The binder covers a patch of a bacterial DUF2442 domain-containing protein where strands meet a helix and an adjoining loop. It is a nanobody, and residues are numbered sequentially along each chain rather than by an antibody scheme. All structures and outcomes here are computed, not measured, so real binding may differ.

Target sequence: MNFSTIEIETPDIVQVAINEEDLTVELSDGRTITVPIAWFPRLVHATERERANWRLIAGGKGIHWPDLDEDISVQALILGKPSQESPESLKKWLDSHKKKT

Starting nanobody: QVQLQESGGGLVQAGESLRLSCAASGGTSSLFLMGWFRQAPGKEREFVASIELKYGSTYAMDFVKGRFTISRDNSKNTLYLQMNSLKPEDTAVYYCAASDQVGGPVNPSEYAYWGQGTQVTVSS

Co-folded model of the target and the binder:
């Protein structure tokens, strides 16, 4: 008889660093995950100030950028899931976002 | 309770330097982030620079990079802002701020503790 069920709790974010190339997240279980910001096109098109204006949400299970209306979950980072936003949705957002800045 | 007190402001000529200090007292061992903000007359308070206290990582806005350096003396619970090559547009009240929770450095609402501010005036 094989028992293969493993439950892994999603850890909390304990640090975030972001620059023009990478998003790096430190987790409460000791892991560090670095992904290209190109996975999240709104971050690529953001200014330095907009990228730096983030906060934790969902008790540390996600990151929110108010200036970009962008959310990234810890689960998505662990699973390696980039943005699912369509090119049309991104273009619509870019047009609207440029008018606000 | 964390208390912050700034000092070191004053009147200087363009091109000169100042060093601001922020003395922190009370439950400071739980702090995650400390930073400097500034507010010029008629403008909103804006982020200048921050230091993350566990690893010492610093972050500064582009408009001050290369001119301002943030640092901390852990033995004295003191945050510093070294301001070099000062310009008239740096004239503002400078505030020290601190947070005991993980959050981004640039939004004032992420900081729970604030000093009273110190005036910096740069004349041409």
């Amino acid at each position: 008889m094989n028992f293969s069920t493993i439950e892994i709790e999603t850890p909390d974010i304990v640090q975030v660093a972001i620059n023009e190339e990478d998003l790096t997240v430190e987790l409460s279980d000791g892991r560090t995950i670095t992904v290209p910001i190109a996975w999240f096109p709104r971050l690529v098109h953001a200014t330095e100030r907009e990228r730096a204006n983030w906060r934790l949400i969902a008790g540390g299970k996600g990151i929110h950028w108010p200036d970009l209306d962008e959310d990234i979950s810890v689960q998505a980072l662990i699973l390696g899931k980039p943005s699912q936003e369509s090119p049309e949705s991104l273009k619509k957002w870019l047009d609207s976002h440029k008018k606000k800045t | 309770q964390v208390q912050l007190q700034e000092s070191g402001g004053g009147l200087v000529q363009a091109g000169e330097s100042l060093r601001l200090s922020c003395a922190a007292s009370g439950g400071t061992s739980s702090l995650f982030l400390m930073g400097w903000f500034r507010q010029a007359p008629g403008k909103e308070r804006e982020f200048v620079a921050s230091i993350e206290l566990k690893y010492g990582s610093t972050y500064a806005m582009d408009f001050v990079k290369g001119r301002f350096t943030i640092s901390r003396d852990n033995s004295k619970n003191t945050l510093y802002l070294q301001m070099n090559s000062l310009k008239p547009e740096d004239t503002a009240v400078y505030y020290c701020a601190a947070s005991d929770q993980v959050g981004g450095p640039v939004n004032p609402s992420e900081y729970a503790y604030w000093g009273q501010g110190t005036q910096v005036t740069v004349s041409s």

Each round makes substitutions in the nanobody and compares the result with the incumbent, the best design so far.

What does E52→Q do in CDR2, where the glutamate only grazes target Q15? The substitution is predicted to be tolerated, with no gain, so the starting design remains the incumbent. The glutamine grazes Q15 too, which suggests that the charge matters little in this setting.

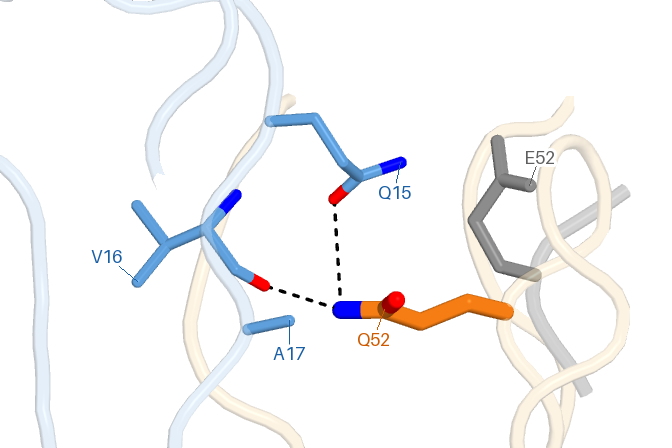
E52→Q beside target Q15, V16 and A17, with the old side chain gray, the new one orange and target residues blue. Throughout, dashed lines are the polar contacts of just the one model drawn; a bond that most other predictions lack is treated as absent in the text.

How do F32→A, Y59→F, G104→N and E110→D fare together? F32 rests on target Q15, and Y59 lies against target E48 and A52, hydrogen bonding to E48. G104 makes a backbone-to-backbone hydrogen bond with target W54, while E110 brushes target R55. The variant is expected to be a much weaker binder. It has no reliable pose, and no single substitution can be blamed.

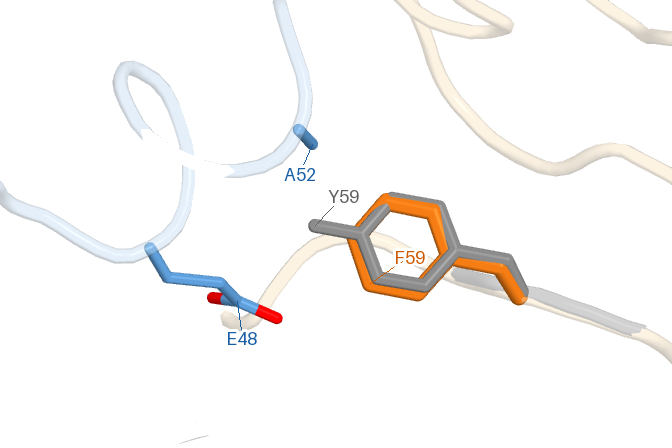
Y59→F near target E48 and A52, with the variant laid onto the incumbent's pose.

What about F32→S with V102→E, G103→I and G104→R? Besides the F32 and G104 contacts just described, V102 nestles against target V14, W54 and L56, and G103 skims W54. This set is predicted to be severely damaging, and its placement is uncertain. A charge in a hydrophobic patch and bulk in place of glycines are both plausible causes.

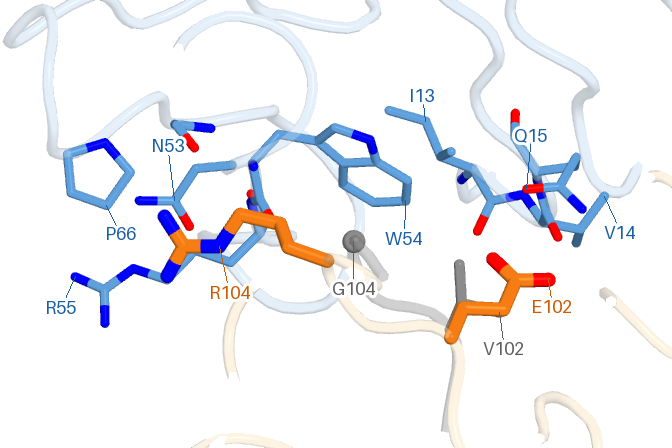
V102→E and G104→R near target V14, Q15, W54 and R55, with the variant laid onto the incumbent's pose.

Can E52→Q be paired with G103→Y, at positions that lightly touch target Q15 and W54 respectively? A weaker binder is expected, with no dependable pose. Since E52→Q alone made little difference, the tyrosine is the likelier cause, perhaps by crowding CDR3.

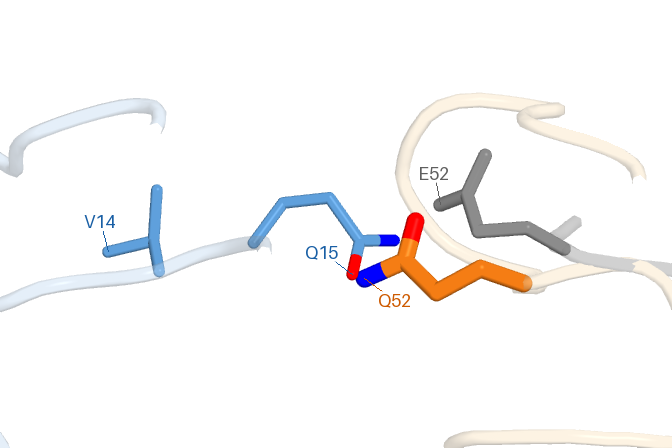
E52→Q beside target V14 and Q15.

What follows from combining L33→S, E52→Q, G103→S and V106→L? L33 has no steady target contact, E52 and G103 graze target Q15 and W54, and V106 sits against target A52 and N53. The combination is predicted to be highly advantageous and becomes the incumbent.

Q52 now hydrogen bonds to target Q15 and the backbone of target V16, and L106 lies against target R49 and N53. S33 still has no steady contact, and S103 only skims the target. Elsewhere, binder F32, K54 and Y55 gain packing on target W54, E26 and A17 respectively. The whole interface seems to settle more closely, though no substitution can take sole credit.

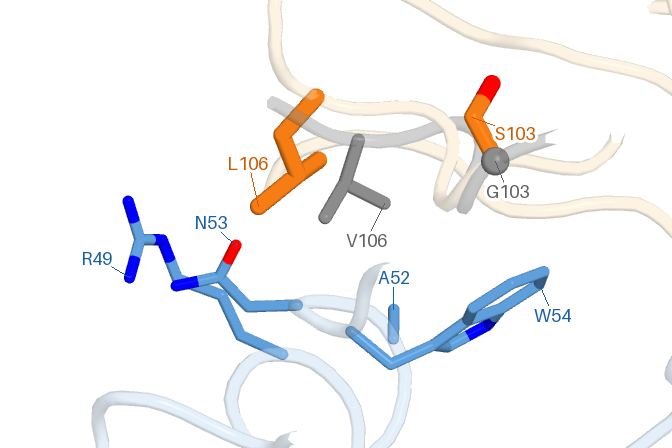
V106→L and G103→S beside target R49, A52, N53 and W54.

How does this incumbent respond to K54→H and S103→I? Binder K54 leans on target Q15 and E26, forming a salt bridge with E26, while S103 brushes target W54. The pair is predicted to be damaging. H54 keeps only Q15, I103 adds no real contact, and binder V102 slips off target Q15 and V16. The lost salt bridge may contribute, as histidine is shorter and mostly uncharged.

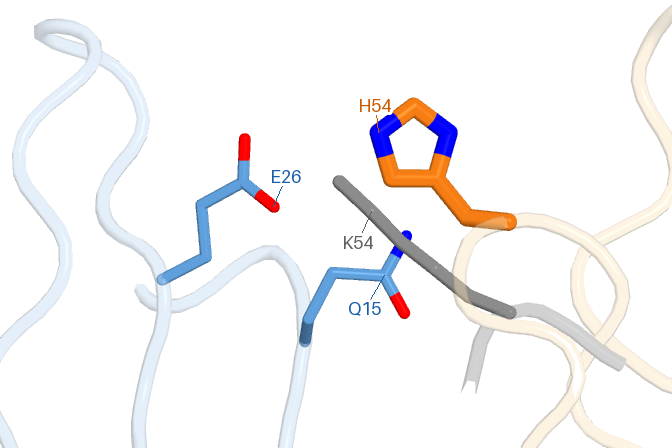
K54→H beside target Q15 and E26.

What happens with Y55→H and Y59→V? Binder Y55 covers target A17 and E26, hydrogen bonding to E26, and Y59 spans target E48, R49 and A52. The result is expected to be a weaker binder. H55 rests on target Q15 instead, V59 barely reaches target A52, and binder K54 and V102 lose some packing. The smaller side chains probably cover too little surface.

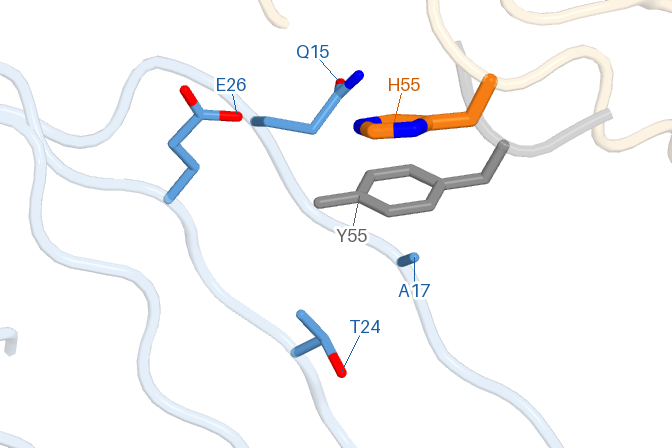
Y55→H beside target Q15, A17, T24 and E26.

What comes of F32→Y and S109→E? F32 packs against target Q15 and W54, whereas S109 has no steady contact. Both together are predicted to be tolerated, leaving the incumbent in place. Y32 gains a hydrogen bond to target Q15 but leaves W54, and E109 stays unengaged. Binder Y55 trades target A17 for Q15, while K54 and V102 lose some packing, so gains and losses may cancel.

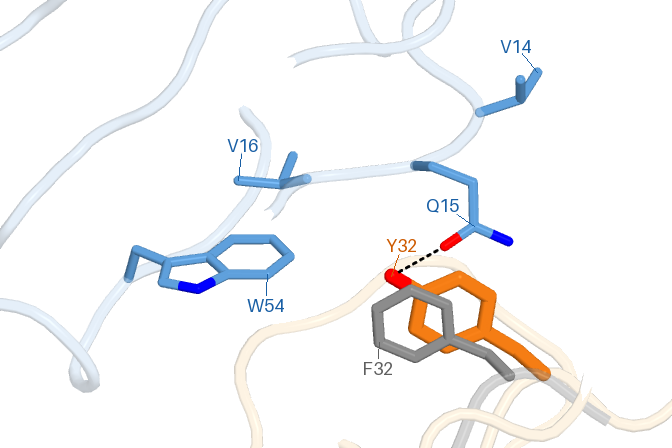
F32→Y beside target V14, Q15, V16 and W54.

What does Y55→F do to a residue that lies on target A17 and E26 and hydrogen bonds to the latter? The prediction is that it is tolerated, though not enough to displace the incumbent. F55 packs against target Q15, A17 and T24, while binder V102 loses target Q15 and V16. Ring packing apparently makes up for the missing hydroxyl.

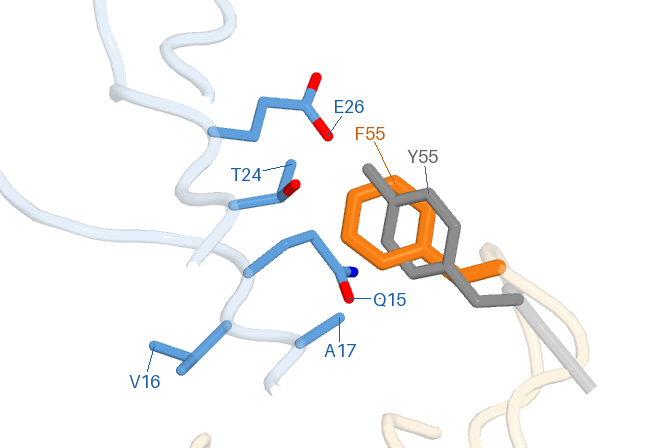
Y55→F beside target Q15, A17, T24 and E26.

How do G104→L and P105→R play out, given that G104 bonds to the backbone of target W54 and P105 rests on target A52? A far weaker binder is expected, and no pose can be trusted. Glycine permits unusual backbone angles and proline restricts them, so replacing both may reshape CDR3.

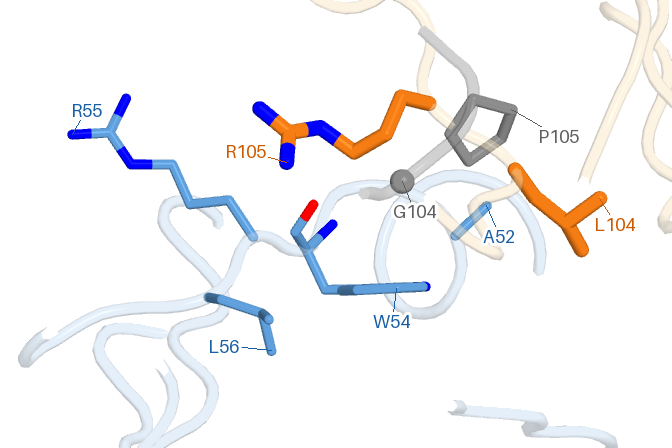
G104→L and P105→R near target A52, W54, R55 and L56, with the variant laid onto the incumbent's pose.

What of F32→Y, Y55→G, Y59→H and P105→K together? The old residues touch target Q15 and W54; A17 and E26; E48, R49 and A52; and A52, respectively. This group is predicted to be heavily damaging, with no settled pose. Contacts in all three CDRs are altered at once, so the causes cannot be separated.

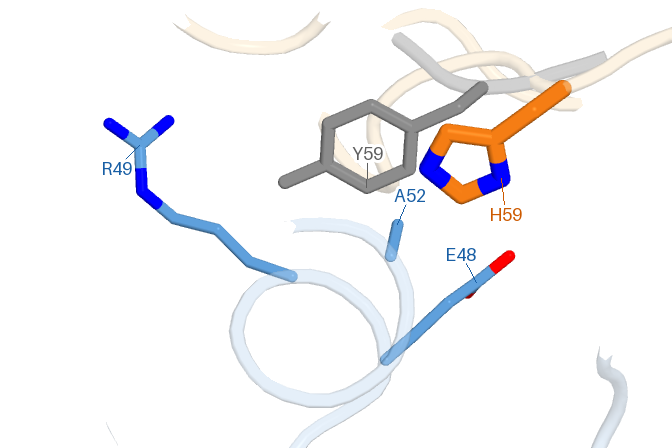
Y59→H beside target E48, R49 and A52.

Taken alone, what does G104→I do at the backbone hydrogen bond to target W54? This variant is expected to be a much weaker binder, again without a reliable pose. The glycine itself evidently matters, probably because a side chain hinders the close approach of the two backbones.

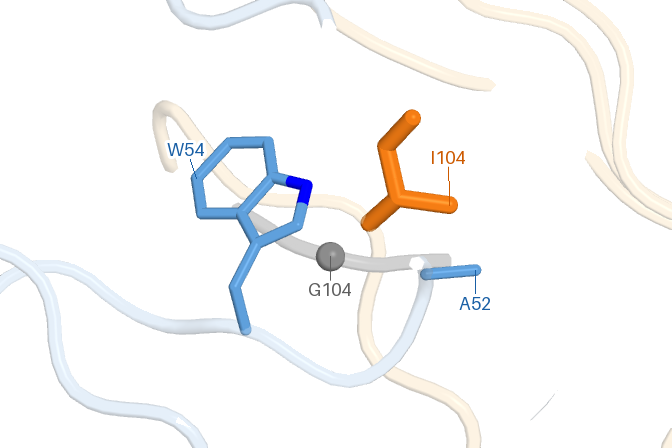
G104→I beside target A52 and W54.

What if K54→L replaces the lysine that packs on target Q15 and forms a salt bridge with target E26? The effect is predicted to be severely damaging. L54 touches only Q15, and binder F32, Y55 and V102 all lose some packing. As with histidine, the link to E26 disappears, suggesting that this position needs both reach and positive charge.

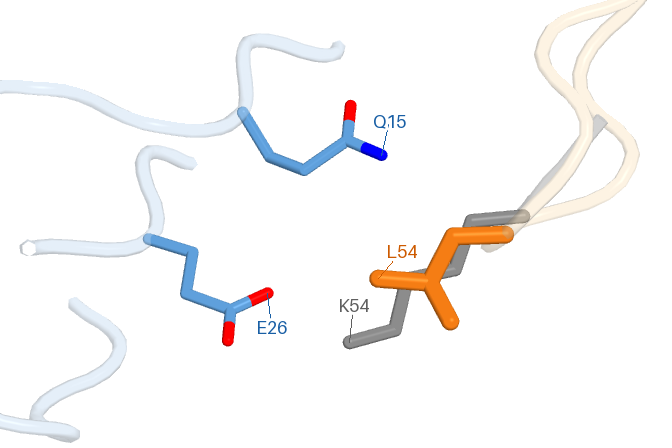
K54→L beside target Q15 and E26.

How does G104→M, with an unbranched side chain, fare at the backbone contact with target W54? It is expected to give a far weaker binder. M104 packs against that tryptophan, but the backbone hydrogen bond is gone and binder P105 leaves target A52. Side-chain packing seems a poor replacement for backbone pairing.

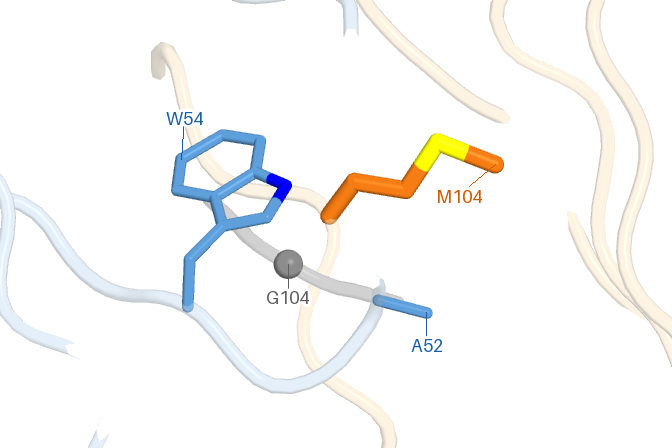
G104→M beside target A52 and W54.

What is the effect of S103→R, where the serine only skims target W54? It is predicted to be damaging. The arginine also just skims W54, so the contacts do not explain the decline.

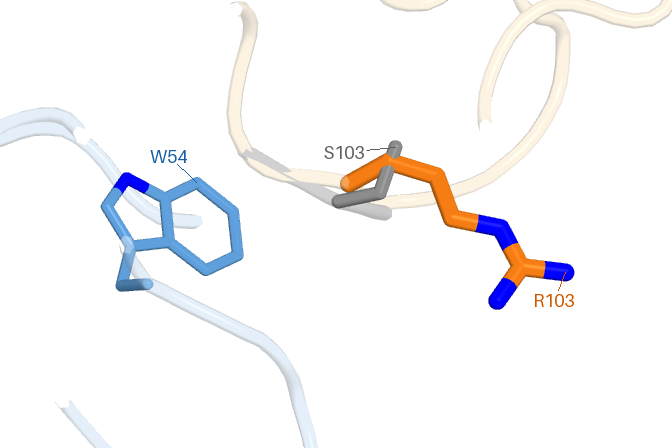
S103→R beside target W54.

What does P105→I do where the proline sits against target A52? A much weaker binder is expected. I105 hardly touches A52, and the loss of proline's ring may also loosen the loop beside G104.

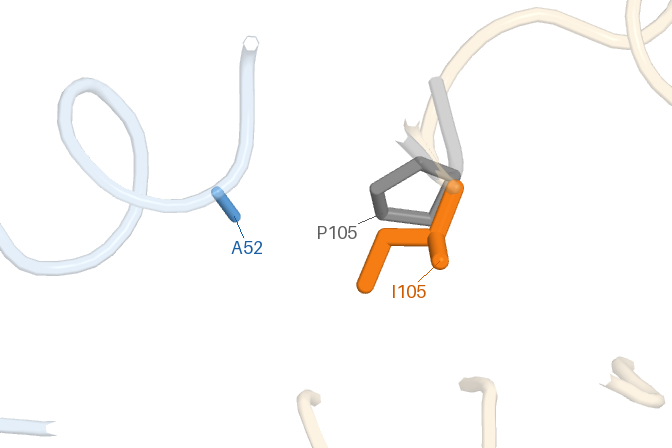
P105→I beside target A52.

How about S57→V, at a CDR2 position with no steady target contact? The substitution is predicted to be advantageous, and the variant becomes the incumbent. V57 lightly touches target A17 and I18. A little extra hydrophobic contact may help, though such a faint touch is only a partial explanation.

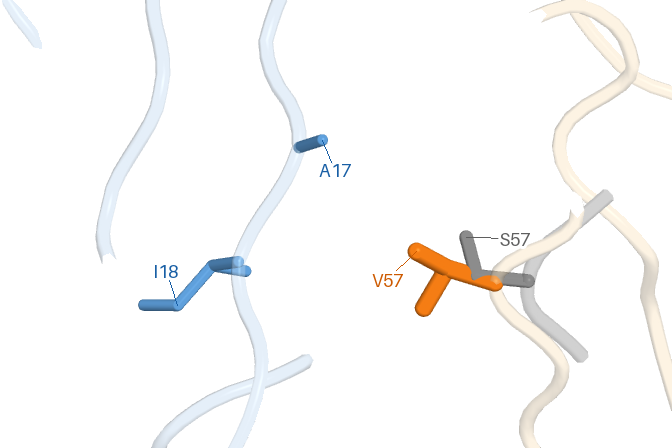
S57→V beside target A17 and I18.

What happens with L53→I and Y59→F? Binder L53 has no steady target contact, and Y59 lies across target E48, R49 and A52. The pair is expected to make a stronger binder and is carried forward. F59 keeps the same packing, I53 remains unengaged, and binder Y55 adds target Q15. The Y59 hydroxyl had already lost its bond to E48 in the incumbent and looks dispensable, but either substitution could supply the gain.

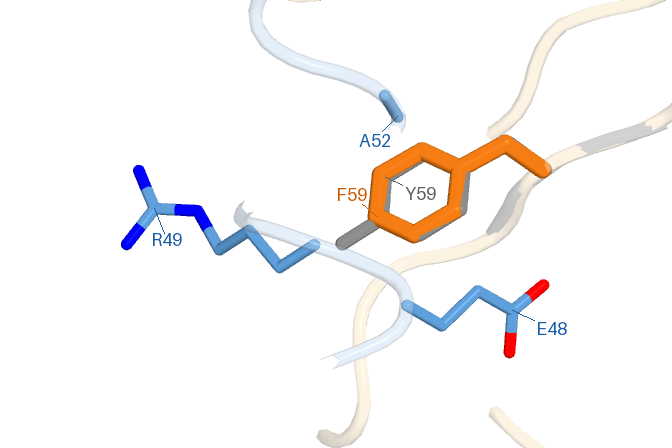
Y59→F beside target E48, R49 and A52.

This design is the best overall, carrying L33→S, E52→Q, L53→I, S57→V, Y59→F, G103→S and V106→L. It is predicted to be a far stronger binder than the start, with a confidently modelled interface.

Final nanobody: QVQLQESGGGLVQAGESLRLSCAASGGTSSLFSMGWFRQAPGKEREFVASIQIKYGVTFAMDFVKGRFTISRDNSKNTLYLQMNSLKPEDTAVYYCAASDQVSGPLNPSEYAYWGQGTQVTVSS

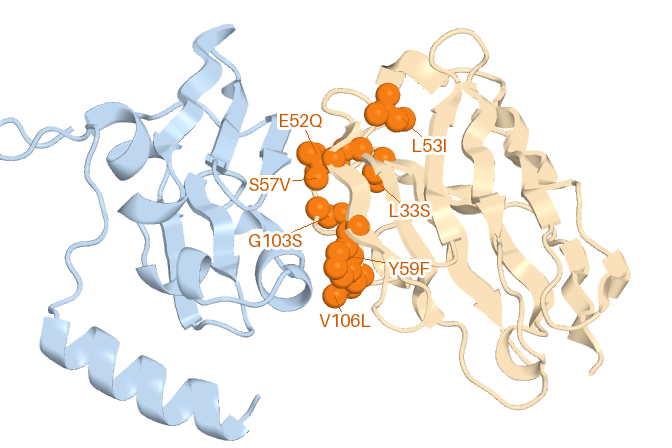
The final complex, with the target pale blue, the binder pale orange and side chains that differ from the start as orange spheres.

Along the target's strands, the predictions favor a long, positive side chain at binder position 54 to pair with target E26, and aromatic rings at binder positions 32 and 55. The best design also has Q52 bonding to the backbone of target V16, V102 against target V14, W54 and L56, and a small hydrophobic residue at position 57. Along the target's helix, it uses the F59 ring, L106 against target R49 and N53, and a salt bridge from framework K65 to target E48.

In CDR3, the predictions strongly favor G104 for backbone pairing with target W54 and P105 against target A52. They argue against replacing either, putting a bulky residue at binder position 103, or giving up the salt bridge to target E26.